Editing a minibinder against a DinB family protein

The binder covers a patch of a DinB family protein from Cytophagales where helices rich in histidines and aromatic residues meet several loops. One loop presents a tryptophan, and another carries an arginine close to a glutamate. The binder, 65 residues long, faces this surface mainly with its second and third helices. All structures here are computed, and every statement about binding is inferred from them rather than measured.

Target sequence: MQTDLIRQLWKTHQQALAGPLSKLSDDNRRNRLTPETASAGFIALHIAETMLTFSRPLFGTKIDFQPQTLRAEDEGKEIGIPYIRSLLGQAQEAVTTAIGETSEVQWNEVVHLPWGEVTRFQGLVFMMHHNSYHIGQLMQAMKKGKTN

Starting binder sequence: NPGETDKEKLERRVEALIKILKDIIKNSKDPEEREKARKDLKFLYFGYYFYPDAFRFLKKLLGVR

Predicted complex (target, then binder):
Amino acid sequence: MQTDLIRQLWKTHQQALAGPLSKLSDDNRRNRLTPETASAGFIALHIAETMLTFSRPLFGTKIDFQPQTLRAEDEGKEIGIPYIRSLLGQAQEAVTTAIGETSEVQWNEVVHLPWGEVTRFQGLVFMMHHNSYHIGQLMQAMKKGKTN
Amino acid sequence: NPGETDKEKLERRVEALIKILKDIIKNSKDPEEREKARKDLKFLYFGYYFYPDAFRFLKKLLGVR
Repeated sequence: MQTDLIRQLWKTHQQALAGPLSKLSDDNRRNRLTPETASAGFIALHIAETMLTFSRPLFGTKIDFQPQTLRAEDEGKEIGIPYIRSLLGQAQEAVTTAIGETSEVQWNEVVHLPWGEVTRFQGLVFMMHHNSYHIGQLMQAMKKGKTN
Repeated sequence: NPGETDKEKLERRVEALIKILKDIIKNSKDPEEREKARKDLKFLYFGYYFYPDAFRFLKKLLGVR
């Protein structure tokens, strides 16, 4: 019931991400909307890294990766699209599995984040909000951005 | 610190500020001061970890201090 709605929300969210993420390519990955903002490739990787980072306190996920977009500006480091897509896949699979294993009681449990306490459900909502925010940035960078 | 990179300096200043804000949240007798410290702590974590476009402004803010 509550868990069925949350699974449906996540599925709809993933469908909304898929189109924009599928458009990332070698032709546009270095595009930046402005010189001061991150490139499309960096933003896509950031979406993956933050999902995995959120998934740890929310769901206990233990997928190791070398952070490149956390506590960092985009300084033009080359990041291959296959790695970006692999990490995105791992992040989405981990969250999907965790959602399927999370009970109604667990959704209402408080989770301790470094900046405060939220319910597990609120944490998932923030993750989806953060993904959507960066998908908007990604689309603008790919569509209107320039290589710097 | 001699030999310290800009990234190491930023990290040190961010962590020092986190400690100060957490101390205020725990120990201040002024509810408005505690609430402002909570908001500042959230802003710091968001700017430092989750919104790369804010990172440049965070560097400038902390470097001025």

In the starting model, the backbone of binder F50 hydrogen-bonds to target H46, H130 and H134. Binder K42, Y45 and F46 lie against target W115, while binder Y48, Y49 and F55 meet the target loop running from R71 to E73. Each variant is made from, and compared with, the best design so far, called the template.

The first variant, Y45→W + F55→S, is predicted to be damaging. In the template, Y45 on helix 2 rests against target P114 and W115, and F55 on helix 3 covers target R71, A72 and E73. The variant cannot be placed reliably, so its contacts are unknown. A bulkier ring at 45 or lost packing at 55 could be responsible, and neither edit is kept.

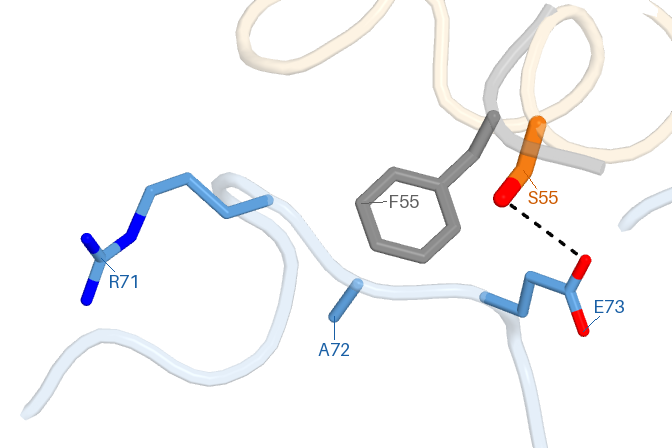
The F55→S edit beside target R71, A72 and E73, with the old side chain in gray, the new one in orange and target residues in blue. Only one of the repeated predictions is pictured each time, with dashes for its possible hydrogen bonds; the description keeps to bonds found in a majority of the models.

R56→P, on helix 3, is predicted to be advantageous. The arginine lies against target E36, whereas the proline makes no lasting contact. Nearby, binder D53 leaves target T37 to pack and hydrogen-bond with target Y133, and a backbone hydrogen bond to target R71 passes from binder Y48 to Y49. Proline restricts the backbone, so the benefit may come from repositioning its neighbours. This variant becomes the template.

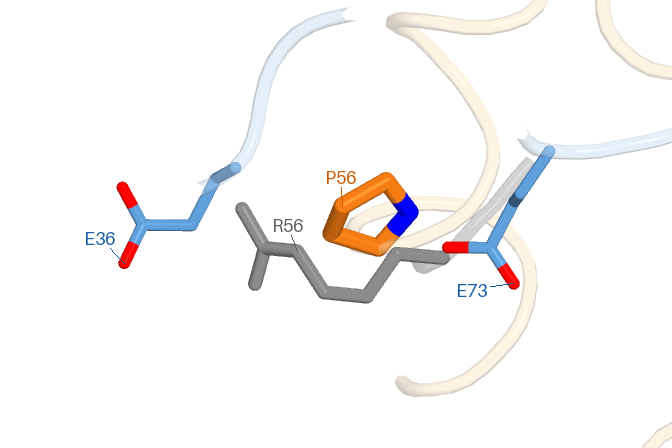
Binder edit R56→P, shown with target E36 and E73.

The pair Y49→T + F55→I is also predicted to be advantageous. On helix 2, T49 keeps the tyrosine's packing and backbone hydrogen bond with target R71 and adds a further hydrogen bond, as a small hydroxyl-bearing residue can. I55 covers the same R71 to E73 stretch as the phenylalanine. Binder E15 gains a salt bridge to R71 and P56 reaches target E73, although D53 stops packing on target Y133. The binder seems to fit this loop more closely, but the credit cannot be divided. Both edits are carried forward.

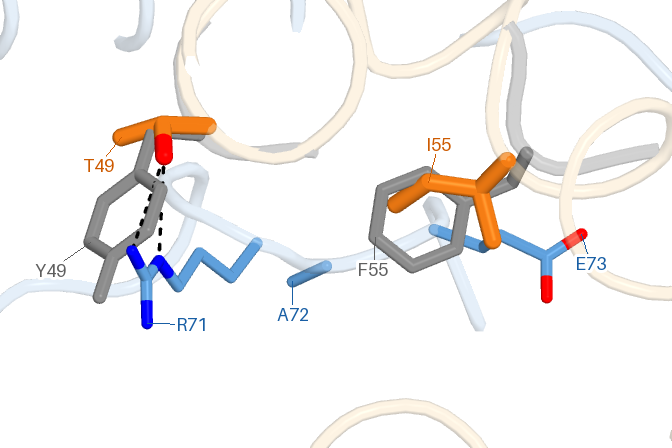
Binder edits Y49→T and F55→I with target R71, A72 and E73.

For P52→S, early in helix 3, the prediction is damaging. The proline ring sits against target F42 and H46, while serine only grazes target A38, F42, A72 and E73. Binder F50 picks up target L70, but P56 loses E73. A small polar side chain is probably a poor substitute for a compact nonpolar ring against these aromatic residues, and P52 stays.

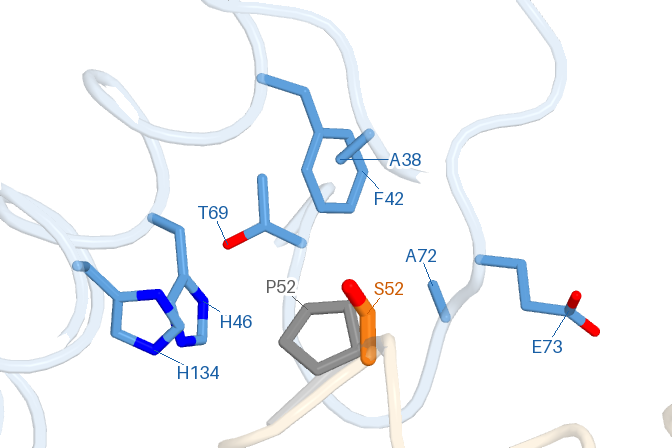
Binder edit P52→S among target A38, F42, H46, T69, A72, E73 and H134.

T49→D is predicted to be strongly damaging. Aspartate still packs against target R71 and forms a salt bridge with it, but the threonine's hydrogen bonds, including the one between backbones, are gone. Binder F50 also loses target T53, while K42 gains packing on target W115. Tyrosine and threonine both support the backbone bond, which suggests that this pairing is worth more than an opposite charge beside the arginine. The template keeps T49.

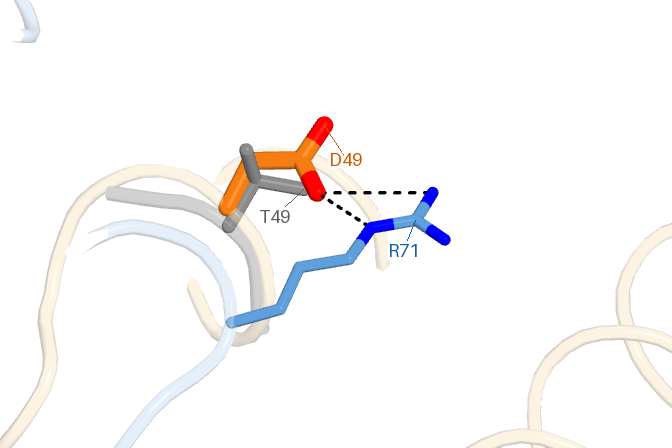
Binder edit T49→D next to target R71.

Y48→W, on helix 2, is predicted to be tolerated, with no clear change. Tryptophan lies against target R71 just as tyrosine does, and either flat ring suits arginine's planar, charged end. Binder Y45 gains a hydrogen bond to R71, while E11 and E15 lose their salt bridges to it. These changes may offset one another, and the template is unchanged.

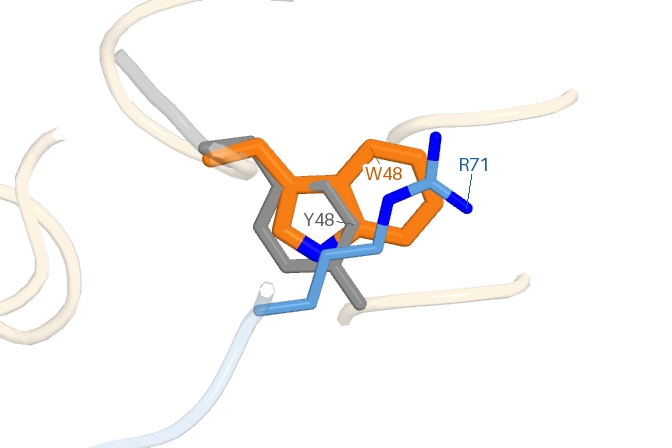
Binder edit Y48→W next to target R71.

Combining Y48→L + P52→L is predicted to be severely damaging. The edits remove the aromatic ring beside target R71 and the proline against target F42 and H46, and no trustworthy binding arrangement emerges. Leucine is nonpolar but reproduces neither shape. This variant alone cannot show which replacement matters more, and both are discarded.

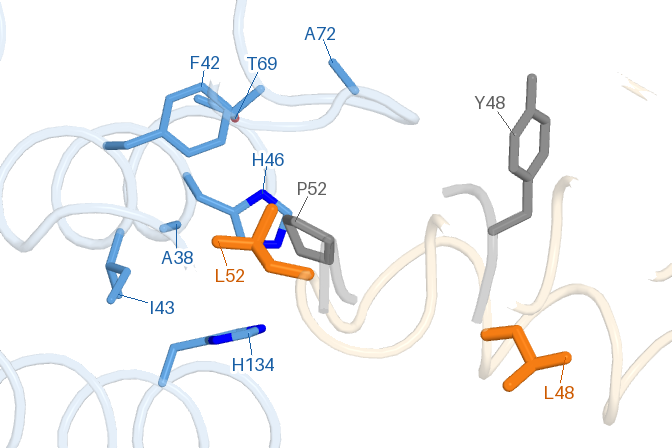
Binder edits P52→L and Y48→L, with target A38, F42, I43, H46, T69, A72 and H134.

K59→Y, on helix 3, is likewise predicted to be strongly damaging. Lysine forms a salt bridge with target E73, whereas the uncharged tyrosine merely rests against it. Other contacts go too: binder E11 loses its salt bridge to target R71, T49 its backbone bond to R71, and F50 its packing on target T53. The charge pair may help hold the binder in register along the loop, and K59 is retained.

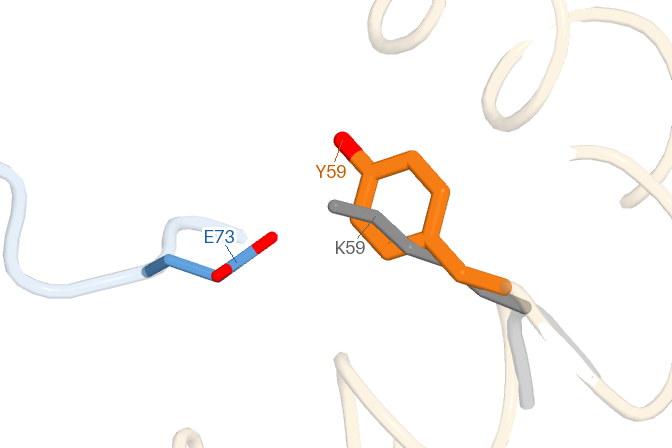
Binder edit K59→Y beside target E73.

The variant K42→V + Y51→S is predicted to be damaging. On helix 2, valine packs against target W115, which the lysine only brushes in this template. In the turn between helices 2 and 3, however, Y51 lies on target H130 and Y133, and serine gives up both for a faint contact with target H46. Binder F46 gains target H130 and F50 gains target L70. The missing tyrosine ring is the likelier cause, though the edits are not tested separately. Neither is adopted.

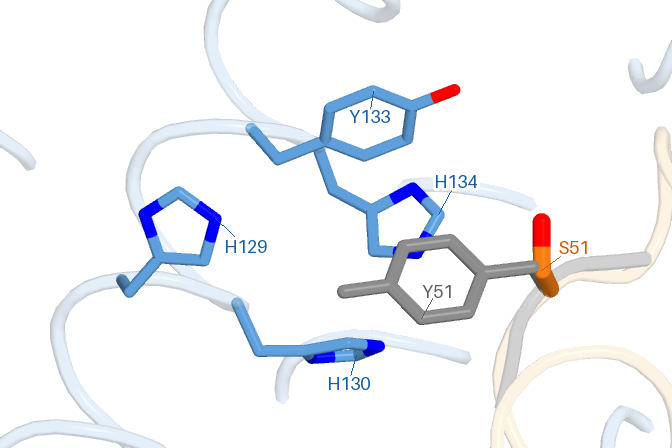
Binder edit Y51→S near target H129, H130, Y133 and H134.

With F46→Y, on helix 2, the prediction is that the edit is tolerated. Phenylalanine packs on target W115, and tyrosine touches both W115 and target F54. Binder K42 also settles against W115, and F50 against target L70. The position evidently has room for a hydroxyl, but the extra contacts bring no clear predicted gain, so the template stands.

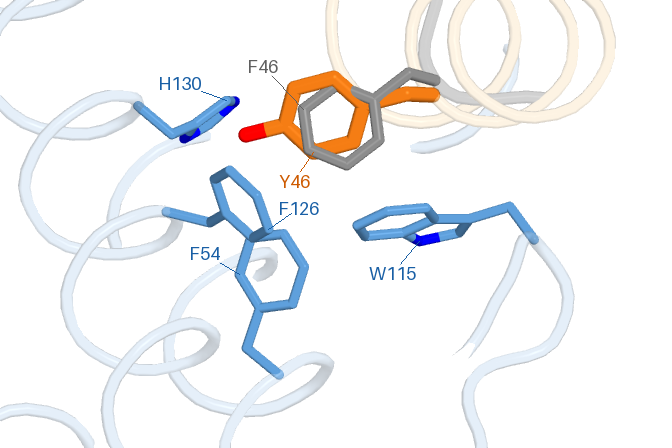
Binder edit F46→Y among target F54, W115, F126 and H130.

D53→P, on helix 3, is predicted to be highly damaging. Aspartate hydrogen-bonds to target Q137, while proline has no polar side chain and scarcely reaches it. A second proline directly after P52 may also constrain the backbone unfavorably. The same residue type that helps at 56 thus removes a specific polar contact here, and D53 remains.

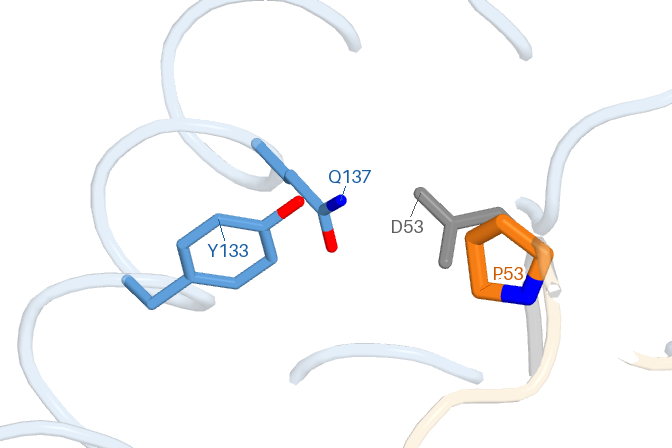
Binder edit D53→P with target Y133 and Q137.

K59→V is predicted to be severely damaging. Valine is short and neutral, so it cannot reproduce the salt bridge to target E73, and the variant has no dependable modelled position on the target. Two quite different uncharged side chains have now fared badly at 59, which points to the lysine's charge and reach as the useful features. The edit is dropped.

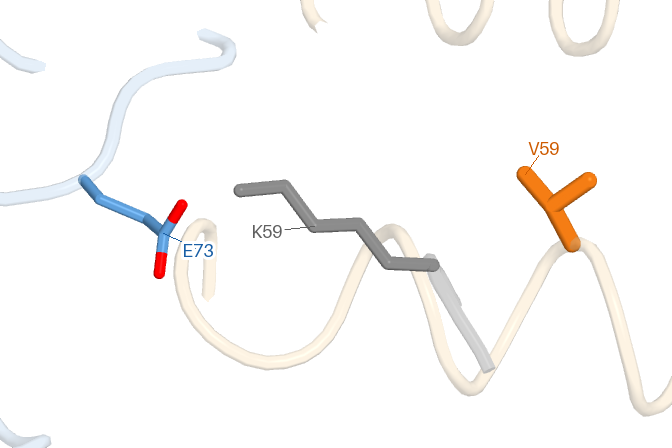
Binder edit K59→V beside target E73, with the variant laid onto the template's pose.

F46→I is predicted to be advantageous. The template's phenylalanine packs only on target W115, while isoleucine reaches both W115 and target F126. Binder K42 packs on W115 as well, although it also does so with tyrosine at 46, without a clear benefit. A compact, branched side chain may fit between these target rings better than another ring does. This variant becomes the template.

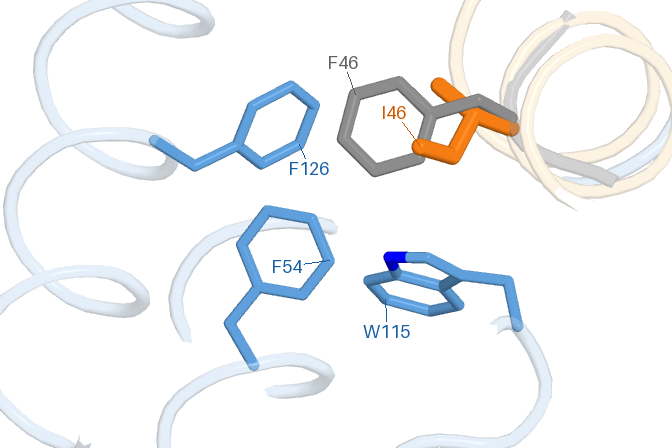
Binder edit F46→I with target F54, W115 and F126.

On its own, Y48→L is predicted to be strongly damaging. Leucine loses the tyrosine's packing against target R71, and the backbone hydrogen bond to R71 shifts from binder T49 to L48. Binder L41 loses target W115 and I46 loses target F126. New contacts, from binder F50 to target F126 and H130 and from D53 to the backbone of target A38, do not compensate. Since tryptophan is tolerated, an aromatic face seems to be what position 48 needs. This edit may also account for much of the damage in the earlier double leucine variant, and Y48 stays.

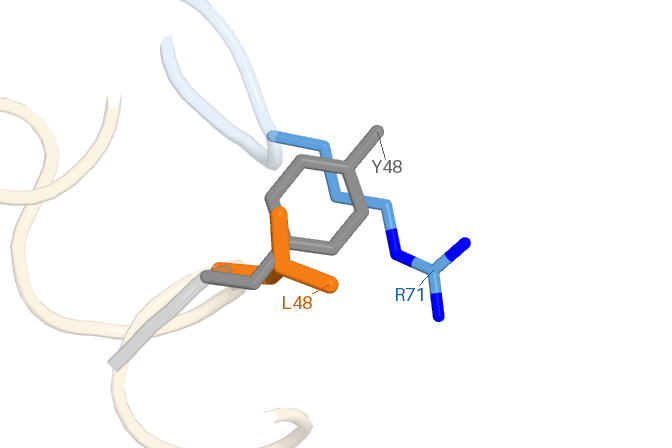
Binder edit Y48→L next to target R71.

R13→K, on helix 1, is predicted to be tolerated. Neither side chain makes a persistent contact with the target, and both are positively charged, so little change is to be expected. The template keeps its arginine.

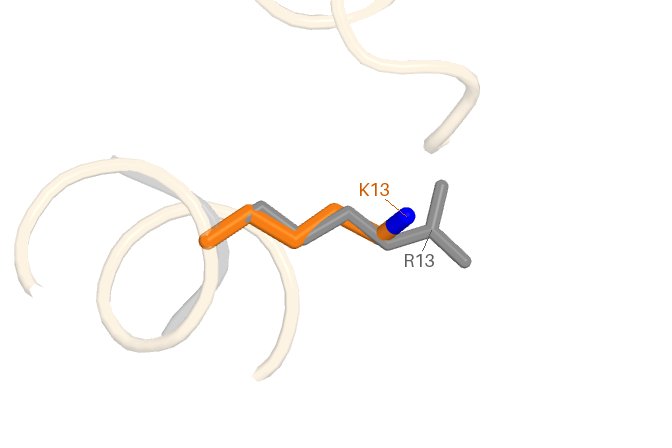
Binder edit R13→K, with no target residue close enough to be drawn.

The helix 1 pair K7→A + E15→D is also predicted to be tolerated, leaving matters about level. Alanine drops the lysine's glancing contacts with target R71 and A72, and aspartate preserves the glutamate's salt bridge to R71 despite being shorter. The interface appears to accommodate both edits, but neither is carried forward.

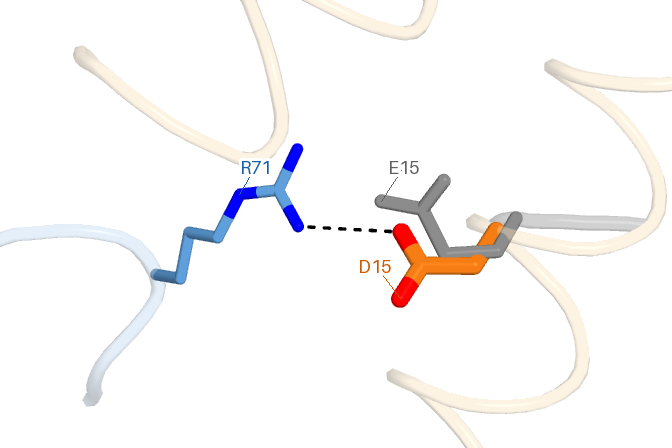
Binder edit E15→D beside target R71.

The best design overall carries F46→I + Y49→T + F55→I + R56→P. It is predicted to bind far better than the starting design, and its interface is modelled with confidence.

Final binder sequence: NPGETDKEKLERRVEALIKILKDIIKNSKDPEEREKARKDLKFLYIGYTFYPDAIPFLKKLLGVR

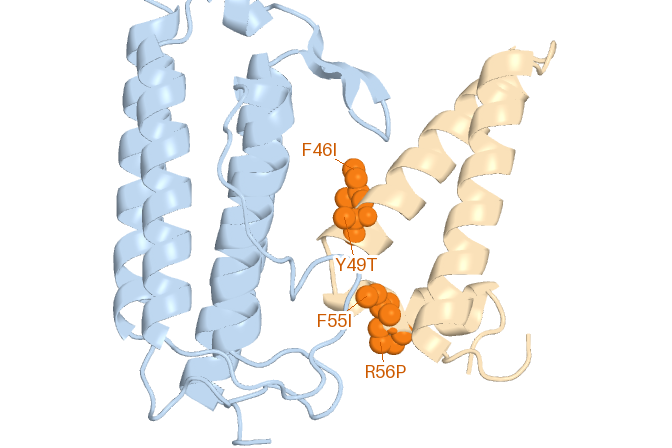
The whole final complex, with the target in pale blue, the binder in pale orange and the side chains that differ from the start as orange spheres.

The predictions favor a binder that holds the target's R71 to E73 loop with an aromatic ring at 48, a residue at 49 that keeps the backbone hydrogen bond, and lysine at 59 opposite E73. Threonine at 49 and isoleucine at 55 are favored as a pair, and proline is preferred to arginine at 56. Either acidic residue at 15 can pair with target R71.

Against the target's helices, the models favor proline at 52 on F42 and H46, aspartate at 53 for Q137, and probably tyrosine at 51 on H130 and Y133. Binder F50 sits at the center, bonding to the histidines through its backbone, though it is never varied. Around target W115, binder L41, K42 and Y45 supply packing, and isoleucine at 46 is preferred to phenylalanine, reaching target F126 as well.

The predictions argue against leucine at 48, aspartate at 49, serine at 52, proline at 53 and uncharged replacements at 59. A new contact, even a salt bridge, is not expected to help when it comes at the cost of the hydrogen bonds and packing that position the binder.